The starting design was a 124-residue nanobody set against a putative tail fiber assembly protein from Enterobacterales.

Target sequence: MVRSQKCELMKTPFTSAQWQQQAGYEKQHLMGVAKEHIASLQYAVDLKMATDEEQAALAEWKKYCVLLNRVDCSAAPDIQWPELPS

Starting nanobody: QVQLVESGGGLVQAGGSLRLSCAASRRLAYLLTTAWFRQAPGKEREFVAKILHFMGFTTYGDSVKGRFTISRDNAEYLVYLQMDSLKPEDTAVYYCAAAGRPIYGNSAENYKYWGQGTQVTVSS

A model of the two together, with the target as the first chain:
């Protein structure tokens, strides 16, 4: 079933501009979270101390950063956010 | 990967209050939106409330606005639903749902992780 984003938006207190601003704050925050995870994992790889799990996690967080950087906040609230690596 | 467990359901008289809790098995960094849905017998699942974890913004269904409050414990993996001024029509199984991304819509389809539900019964 296809649902209109417009119908869901009509039930929120935010204007389009307010949604865009909030998406910008969220993107900035998530970029910071990703960079912190990458930095610690990169140290383990650089020092040749990384487990196989840590190497895989590093790749997933780098992919997350690439996808997140491509998020267009001007399309808010019609944004497809990438899922955080688990 | 993420397991959600609801608690706090039960039987209460109309006009009373209950507080539901949703506990997550993983750190908050894996979850960015938590929501409550409910389903009464013979009815479709209904959006109740949600909270965006980073900014703390909350959204409520029209039928509960002003009576229910969703909140999150900053130090724990807990999300609460405070239900005040309960009515018999609030009787339902209440489900906690979550995702590792911001969710701006209210559709249940947006949520990846679900709890098993807790029964809330409001007697007249």

Nothing was measured at the bench: all structures and effects on binding were computed. Residues are numbered sequentially along each chain, without an antibody numbering scheme.

All three binding loops met the target. From CDR1, Tyr30 and Leu32 lay against its C-terminal tail. From CDR2, Phe54 and Met55 rested on the target helix carrying Tyr25, Glu26 and His29, while Phe57 reached target Phe14. In CDR3, Arg101 formed a salt bridge with target Glu83 and, along with Pro102 and Tyr104, gathered around target Trp81.

## Candidate 1: position 52

Against the target, arginine in place of Leu52 made for a better predicted binder. The leucine had no stable partner, whereas the arginine hydrogen-bonded to target Gln22 and formed a salt bridge with Glu26. Its length and positive charge probably let it use polar groups that leucine could not. Binder Tyr104 also gained contacts with target Glu26 and Ile79. This design became the current lead.

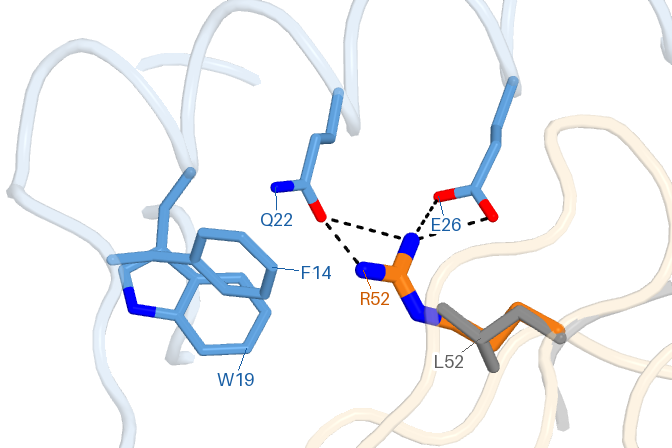
Arginine (orange) in place of Leu52 (gray), with target Phe14, Trp19, Gln22 and Glu26 in blue. In every panel, a dashed line is a polar contact in that particular model; the text counts only contacts that most of the models share.

## Candidate 2: positions 32 and 104

With glycine in place of Leu32 and phenylalanine in place of Tyr104, the nanobody was predicted to bind less readily. Glycine gave up the leucine's hydrophobic contact with target Leu30 and Leu84. Phenylalanine still lay among target Trp19, Pro77 and Trp81 but, lacking a hydroxyl, lost the hydrogen bonds to Glu26 and Trp81. Either loss could have been responsible, and neither change was kept.

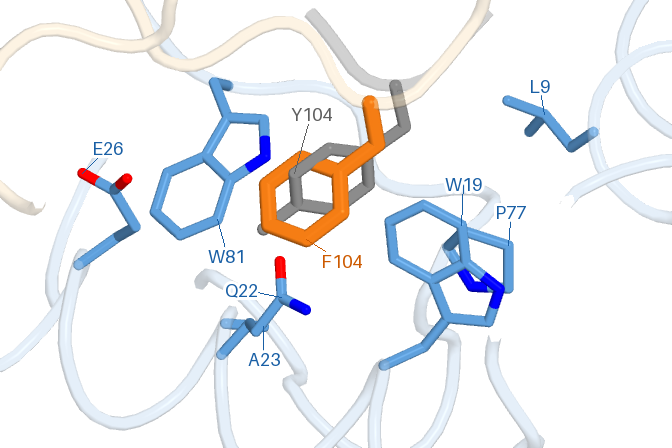
Phenylalanine in place of Tyr104, with target Trp19, Glu26, Pro77 and Trp81.

## Candidate 3: position 101

Glycine in place of Arg101 amounted to a large predicted setback. The arginine had lain against target Trp81 and paired with Glu83, while glycine held no lasting contact. Binder Tyr104 also lost its hydrogen bond to target Trp81, suggesting that removing the side chain unsettled more of CDR3. The current lead stood.

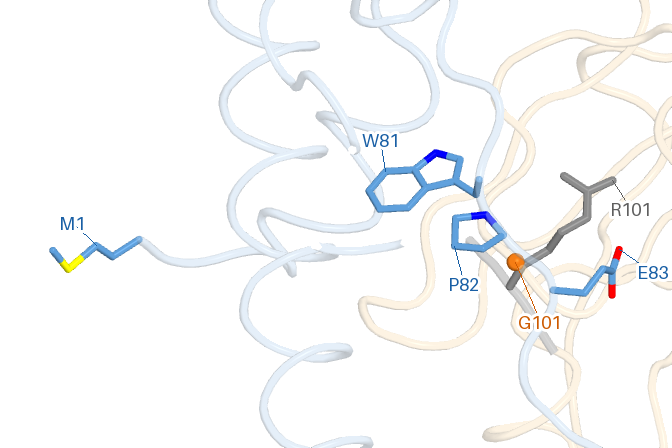
Glycine in place of Arg101, with target Trp81, Pro82 and Glu83.

## Candidate 4: positions 57 and 104

It seemed that glutamate in place of Phe57, with phenylalanine in place of Tyr104, left predicted affinity lower. Glutamate hydrogen-bonded to target Gln22 but gave up the aromatic contact with Phe14. In a shifted pose, binder Phe104 touched only target Trp19 and Pro77, without the tyrosine's hydrogen bonds. The two effects could not be separated, and both changes were dropped.

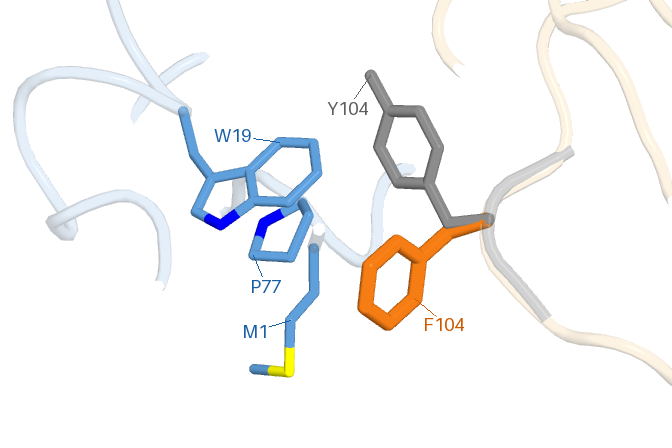
Phenylalanine in place of Tyr104 near target Trp19 and Pro77, with the old binder laid onto the new pose.

## Candidate 5: positions 102 and 104

All told, the variant with glutamate in place of Pro102 and phenylalanine in place of Tyr104 was predicted to bind far more weakly. Proline had fitted against target Glu26, Leu30 and Trp81, and its replacement brought a negative charge close to Glu26. The nanobody shifted, its Arg52 lost its bonds to target Gln22 and Glu26, and the tyrosine's hydrogen bonds vanished again. Repulsion plausibly added to the cost of the missing hydroxyl. The pair was discarded.

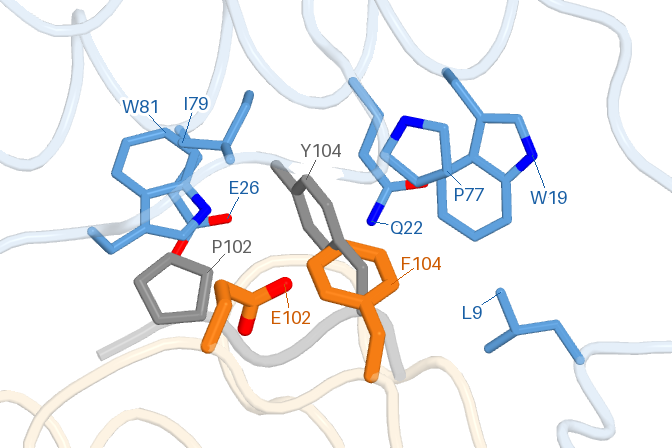
Glutamate in place of Pro102 and phenylalanine in place of Tyr104, with target Trp19, Glu26, Pro77 and Trp81.

## Candidate 6: positions 30 and 54

Lysine in place of Tyr30 and leucine in place of Phe54 made for a better binder in the model. In the current lead, the tyrosine had only grazed the target's tail, whereas lysine hydrogen-bonded to its backbone at Pro85 and Ser86. Leucine stayed against target Glu26 and His29 and exchanged Tyr25 for Leu30, perhaps a better fit along the helix. Either change might have supplied the gain, and both entered the current lead.

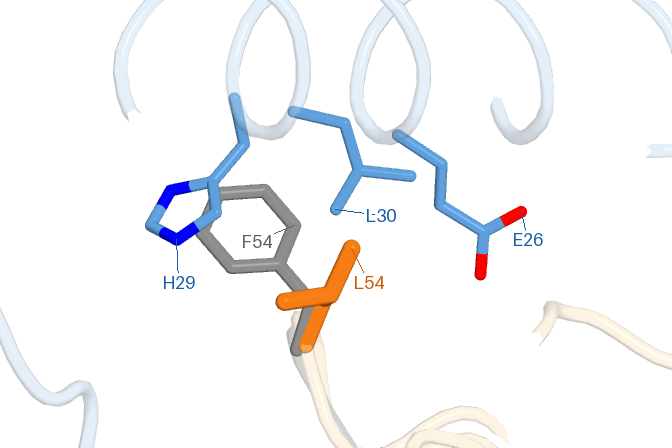
Leucine in place of Phe54 near target Glu26, His29 and Leu30, with the old binder laid onto the new pose.

## Candidate 7: positions 100 and 104

Carrying aspartate in place of both Gly100 and Tyr104, the nanobody was expected to bind far less readily. Its Asp100 kept the backbone hydrogen bond with target Leu84 but sat near the like charge of Glu83. As the pose moved, binder Asp104 bonded to the target backbone at Asp78 and Ile79, abandoning Trp19, Glu26 and Trp81. The new bonds apparently could not offset repulsion and a missing ring, so the current lead remained.

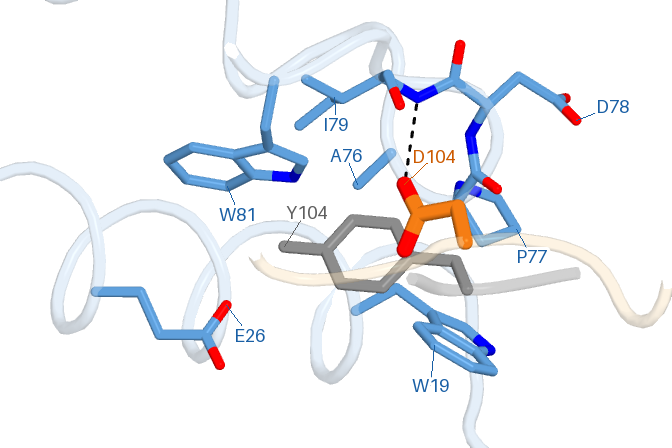
Aspartate in place of Tyr104, with target Trp19, Pro77, Asp78, Ile79 and Trp81.

## Candidate 8: position 56

Glutamine in place of Gly56 came out as a roughly neutral change in predicted binding. Neither residue engaged the target consistently. The nanobody settled differently, gaining contacts through its Met55 and Phe57 and losing some through Arg52 and Tyr104, which may have balanced out. Glycine was retained.

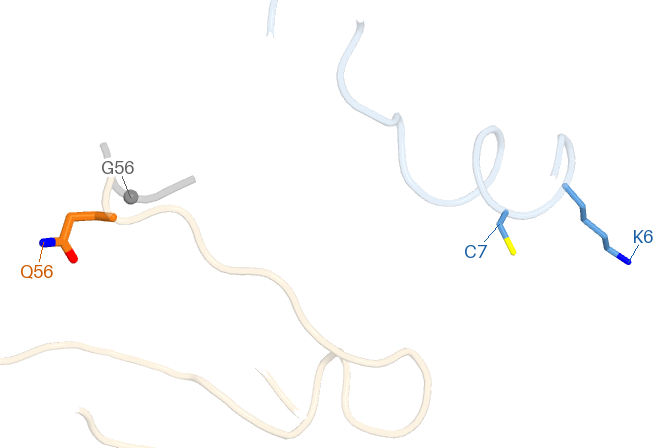
Glutamine in place of Gly56, with target Lys6 and Cys7.

## Candidate 9: position 101

Isoleucine in place of Arg101 appeared to leave computed affinity lower. It still lay against target Trp81 and Glu83 but could reproduce neither the hydrogen bond to Gln80 nor the salt bridge. The pose altered, and binder Pro102 lost touch with target Leu30. Hydrophobic bulk seemed to do only part of the arginine's job, and the change was set aside.

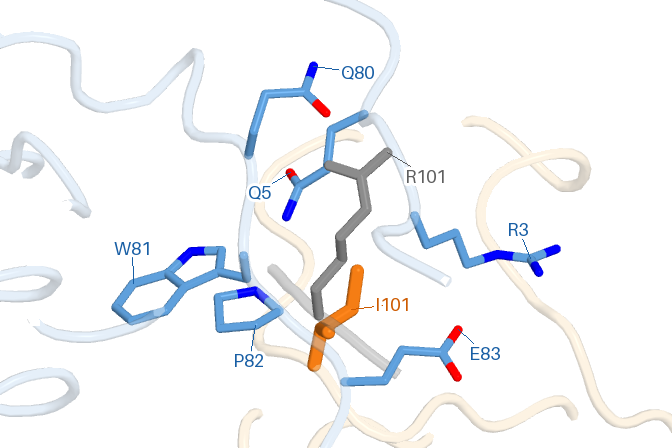
Isoleucine in place of Arg101, with target Gln80, Trp81, Pro82 and Glu83.

## Candidate 10: positions 55 and 100

On balance, the variant with tyrosine in place of Met55 and arginine in place of Gly100 was predicted to bind more strongly. Methionine had touched only target Tyr25, while the broader ring also covered Glu26 and His29. Binder Arg100 kept the backbone pairing with target Leu84 and added hydrogen bonds to Ser86 and the backbone of Leu84 and Pro85, a natural role for a long hydrogen-bond donor.

Meanwhile, target Glu83 switched its salt bridge from binder Arg101 to binder Lys112. Neither change was tested alone, and both passed into the current lead.

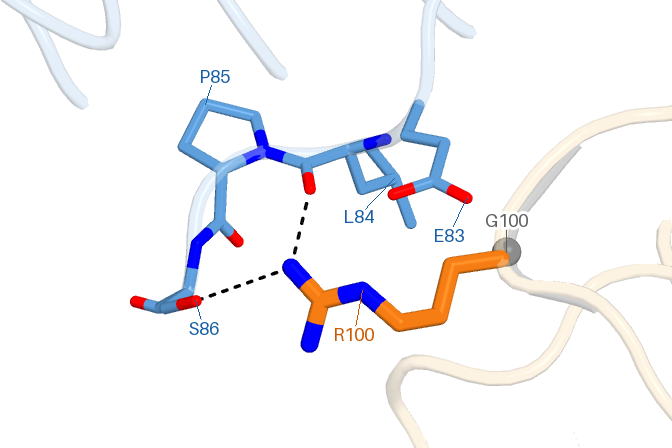
Arginine in place of Gly100, with target Glu83, Leu84, Pro85 and Ser86.

## Candidate 11: position 101

Valine in place of Arg101 made for a worse predicted binder. It stayed against target Trp81 and Glu83 but lost Pro82 and the hydrogen bond to Gln80. Arg101 had no salt bridge in the current lead, so its value probably lay in reach and hydrogen bonding as well as charge. The arginine stayed.

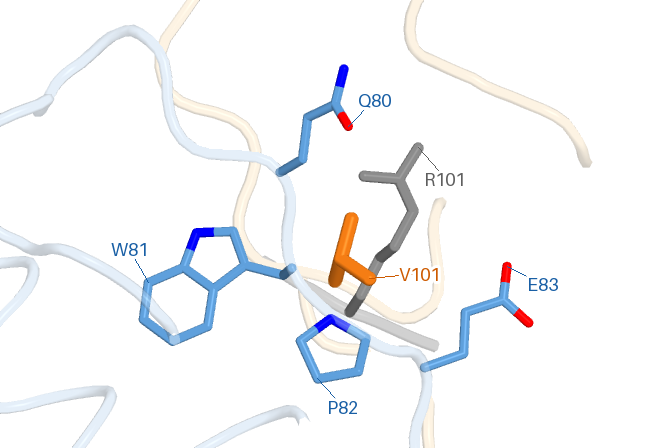
Valine in place of Arg101, with target Gln80, Trp81, Pro82 and Glu83.

## Candidate 12: positions 54 and 102

Given arginine in place of Leu54 and threonine in place of Pro102, the nanobody was predicted to bind far less readily. Both original residues had rested against target Glu26 and Leu30. The variant could not be placed reliably on the target, so there were no new contacts to explain the result. Neither change was carried forward.

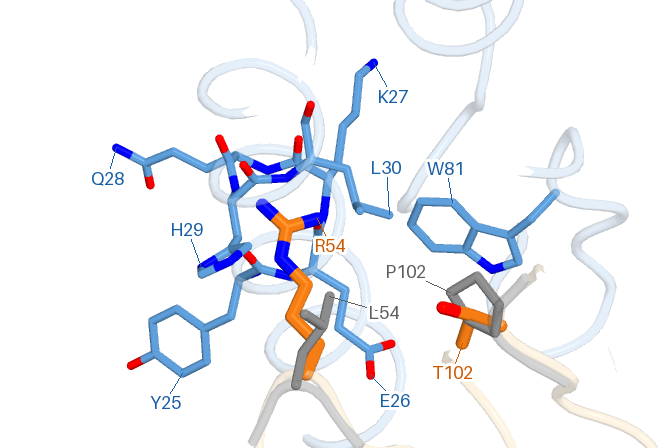
Arginine in place of Leu54 and threonine in place of Pro102, laid onto the earlier design's pose near target Glu26, His29, Leu30 and Trp81.

## Candidate 13: positions 57 and 101

Threonine in place of Phe57 and histidine in place of Arg101 added up to a large computed setback. Threonine only brushed target Gln22, where the ring had rested. Histidine kept target Trp81 but lost Gln80, Pro82 and Glu83. Both replacements may have been too short, and the current lead was unchanged.

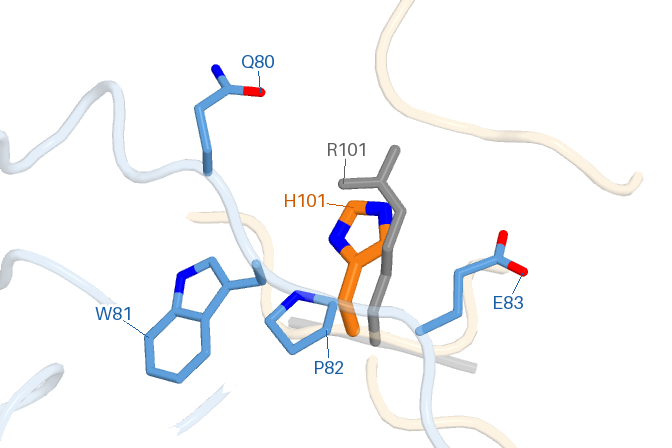
Histidine in place of Arg101, with target Gln80, Trp81, Pro82 and Glu83.

## Candidate 14: position 59

Valine in place of Thr59 seemed to leave predicted affinity about where it was. Threonine had skimmed target Phe14, and the similarly sized valine made only glancing contact with Phe14 and Trp19. The position was probably too peripheral for this exchange to matter, and threonine was kept.

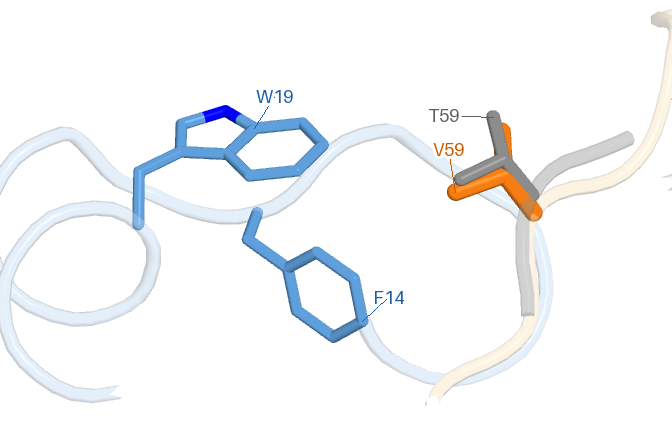
Valine in place of Thr59, with target Phe14 and Trp19.

## Candidate 15: positions 54 and 57

Overall, the variant with serine in place of Leu54 and histidine in place of Phe57 was predicted to bind far more weakly. Serine hydrogen-bonded to target Glu26 and still touched His29, but no longer reached Leu30. Histidine kept target Gln22 and added Phe14. Thinner hydrophobic cover on the helix was a plausible cause, though the histidine could have contributed. Both changes were dropped.

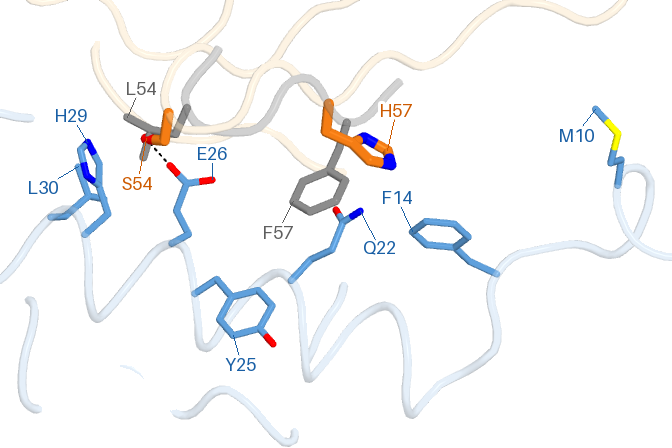
Serine in place of Leu54 and histidine in place of Phe57, with target Phe14, Gln22, Glu26, His29 and Leu30.

## Candidate 16: positions 52 and 101

Lysine in place of Arg52 and tyrosine in place of Arg101 made for a far worse binder in the model. Lysine reproduced the contacts with target Gln22 and Glu26, while tyrosine kept Trp81 and Glu83 but lost Gln80 and Pro82. This pointed toward position 101, as earlier single changes had, without clearing the lysine. Neither was adopted.

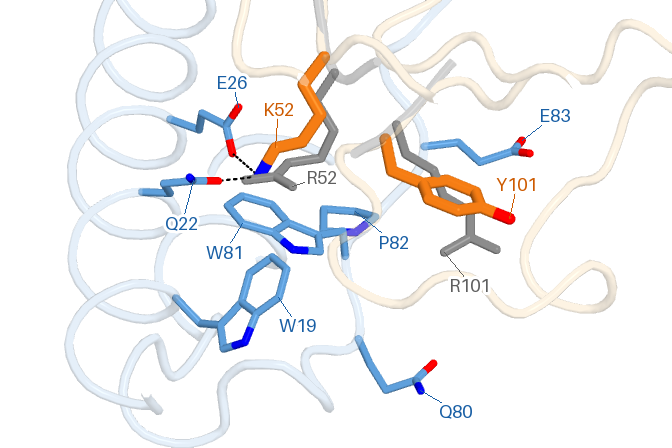
Lysine in place of Arg52 and tyrosine in place of Arg101, with target Gln22, Glu26, Gln80, Trp81 and Glu83.

## The resulting design

The best design was candidate 10, predicted to bind far better than the start, with a confidently modelled interface. It carried Lys30, Arg52, Leu54, Tyr55 and Arg100.

Final nanobody: QVQLVESGGGLVQAGGSLRLSCAASRRLAKLLTTAWFRQAPGKEREFVAKIRHLYGFTTYGDSVKGRFTISRDNAEYLVYLQMDSLKPEDTAVYYCAAARRPIYGNSAENYKYWGQGTQVTVSS

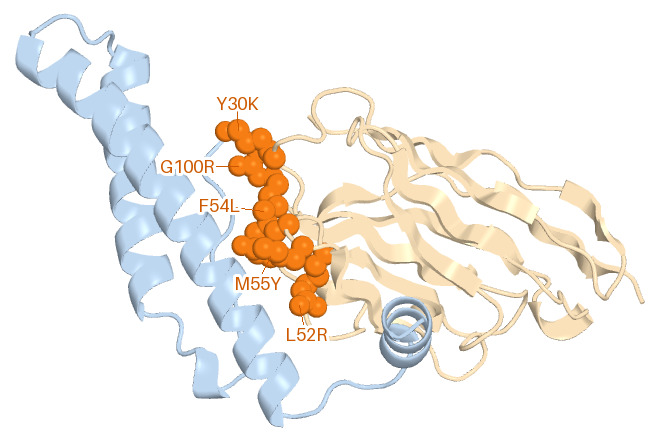
The whole final complex, with the target pale blue, the binder pale orange and side chains that differ from the start as orange spheres.

Along the target's helix, the predictions favored arginine at binder position 52 to meet target Gln22 and Glu26, the only gain traced to a single change. Beside it they favored hydrophobic or aromatic side chains: the binder's Leu54, Tyr55 and Phe57. Around target Trp81, they favored keeping the binder's long, hydrogen-bonding Arg101, compact Pro102 and hydroxyl-bearing Tyr104. At the target's tail, they favored binder Leu32 for packing and long donors such as Arg100 and perhaps Lys30.

The predictions went against replacing Arg101, stripping side chains of their hydrophobic bulk at positions 32 and 54, and placing acids beside target Glu26 or Glu83. Apart from those for Arg52 and Arg101, these preferences rested on paired changes and were correspondingly less certain.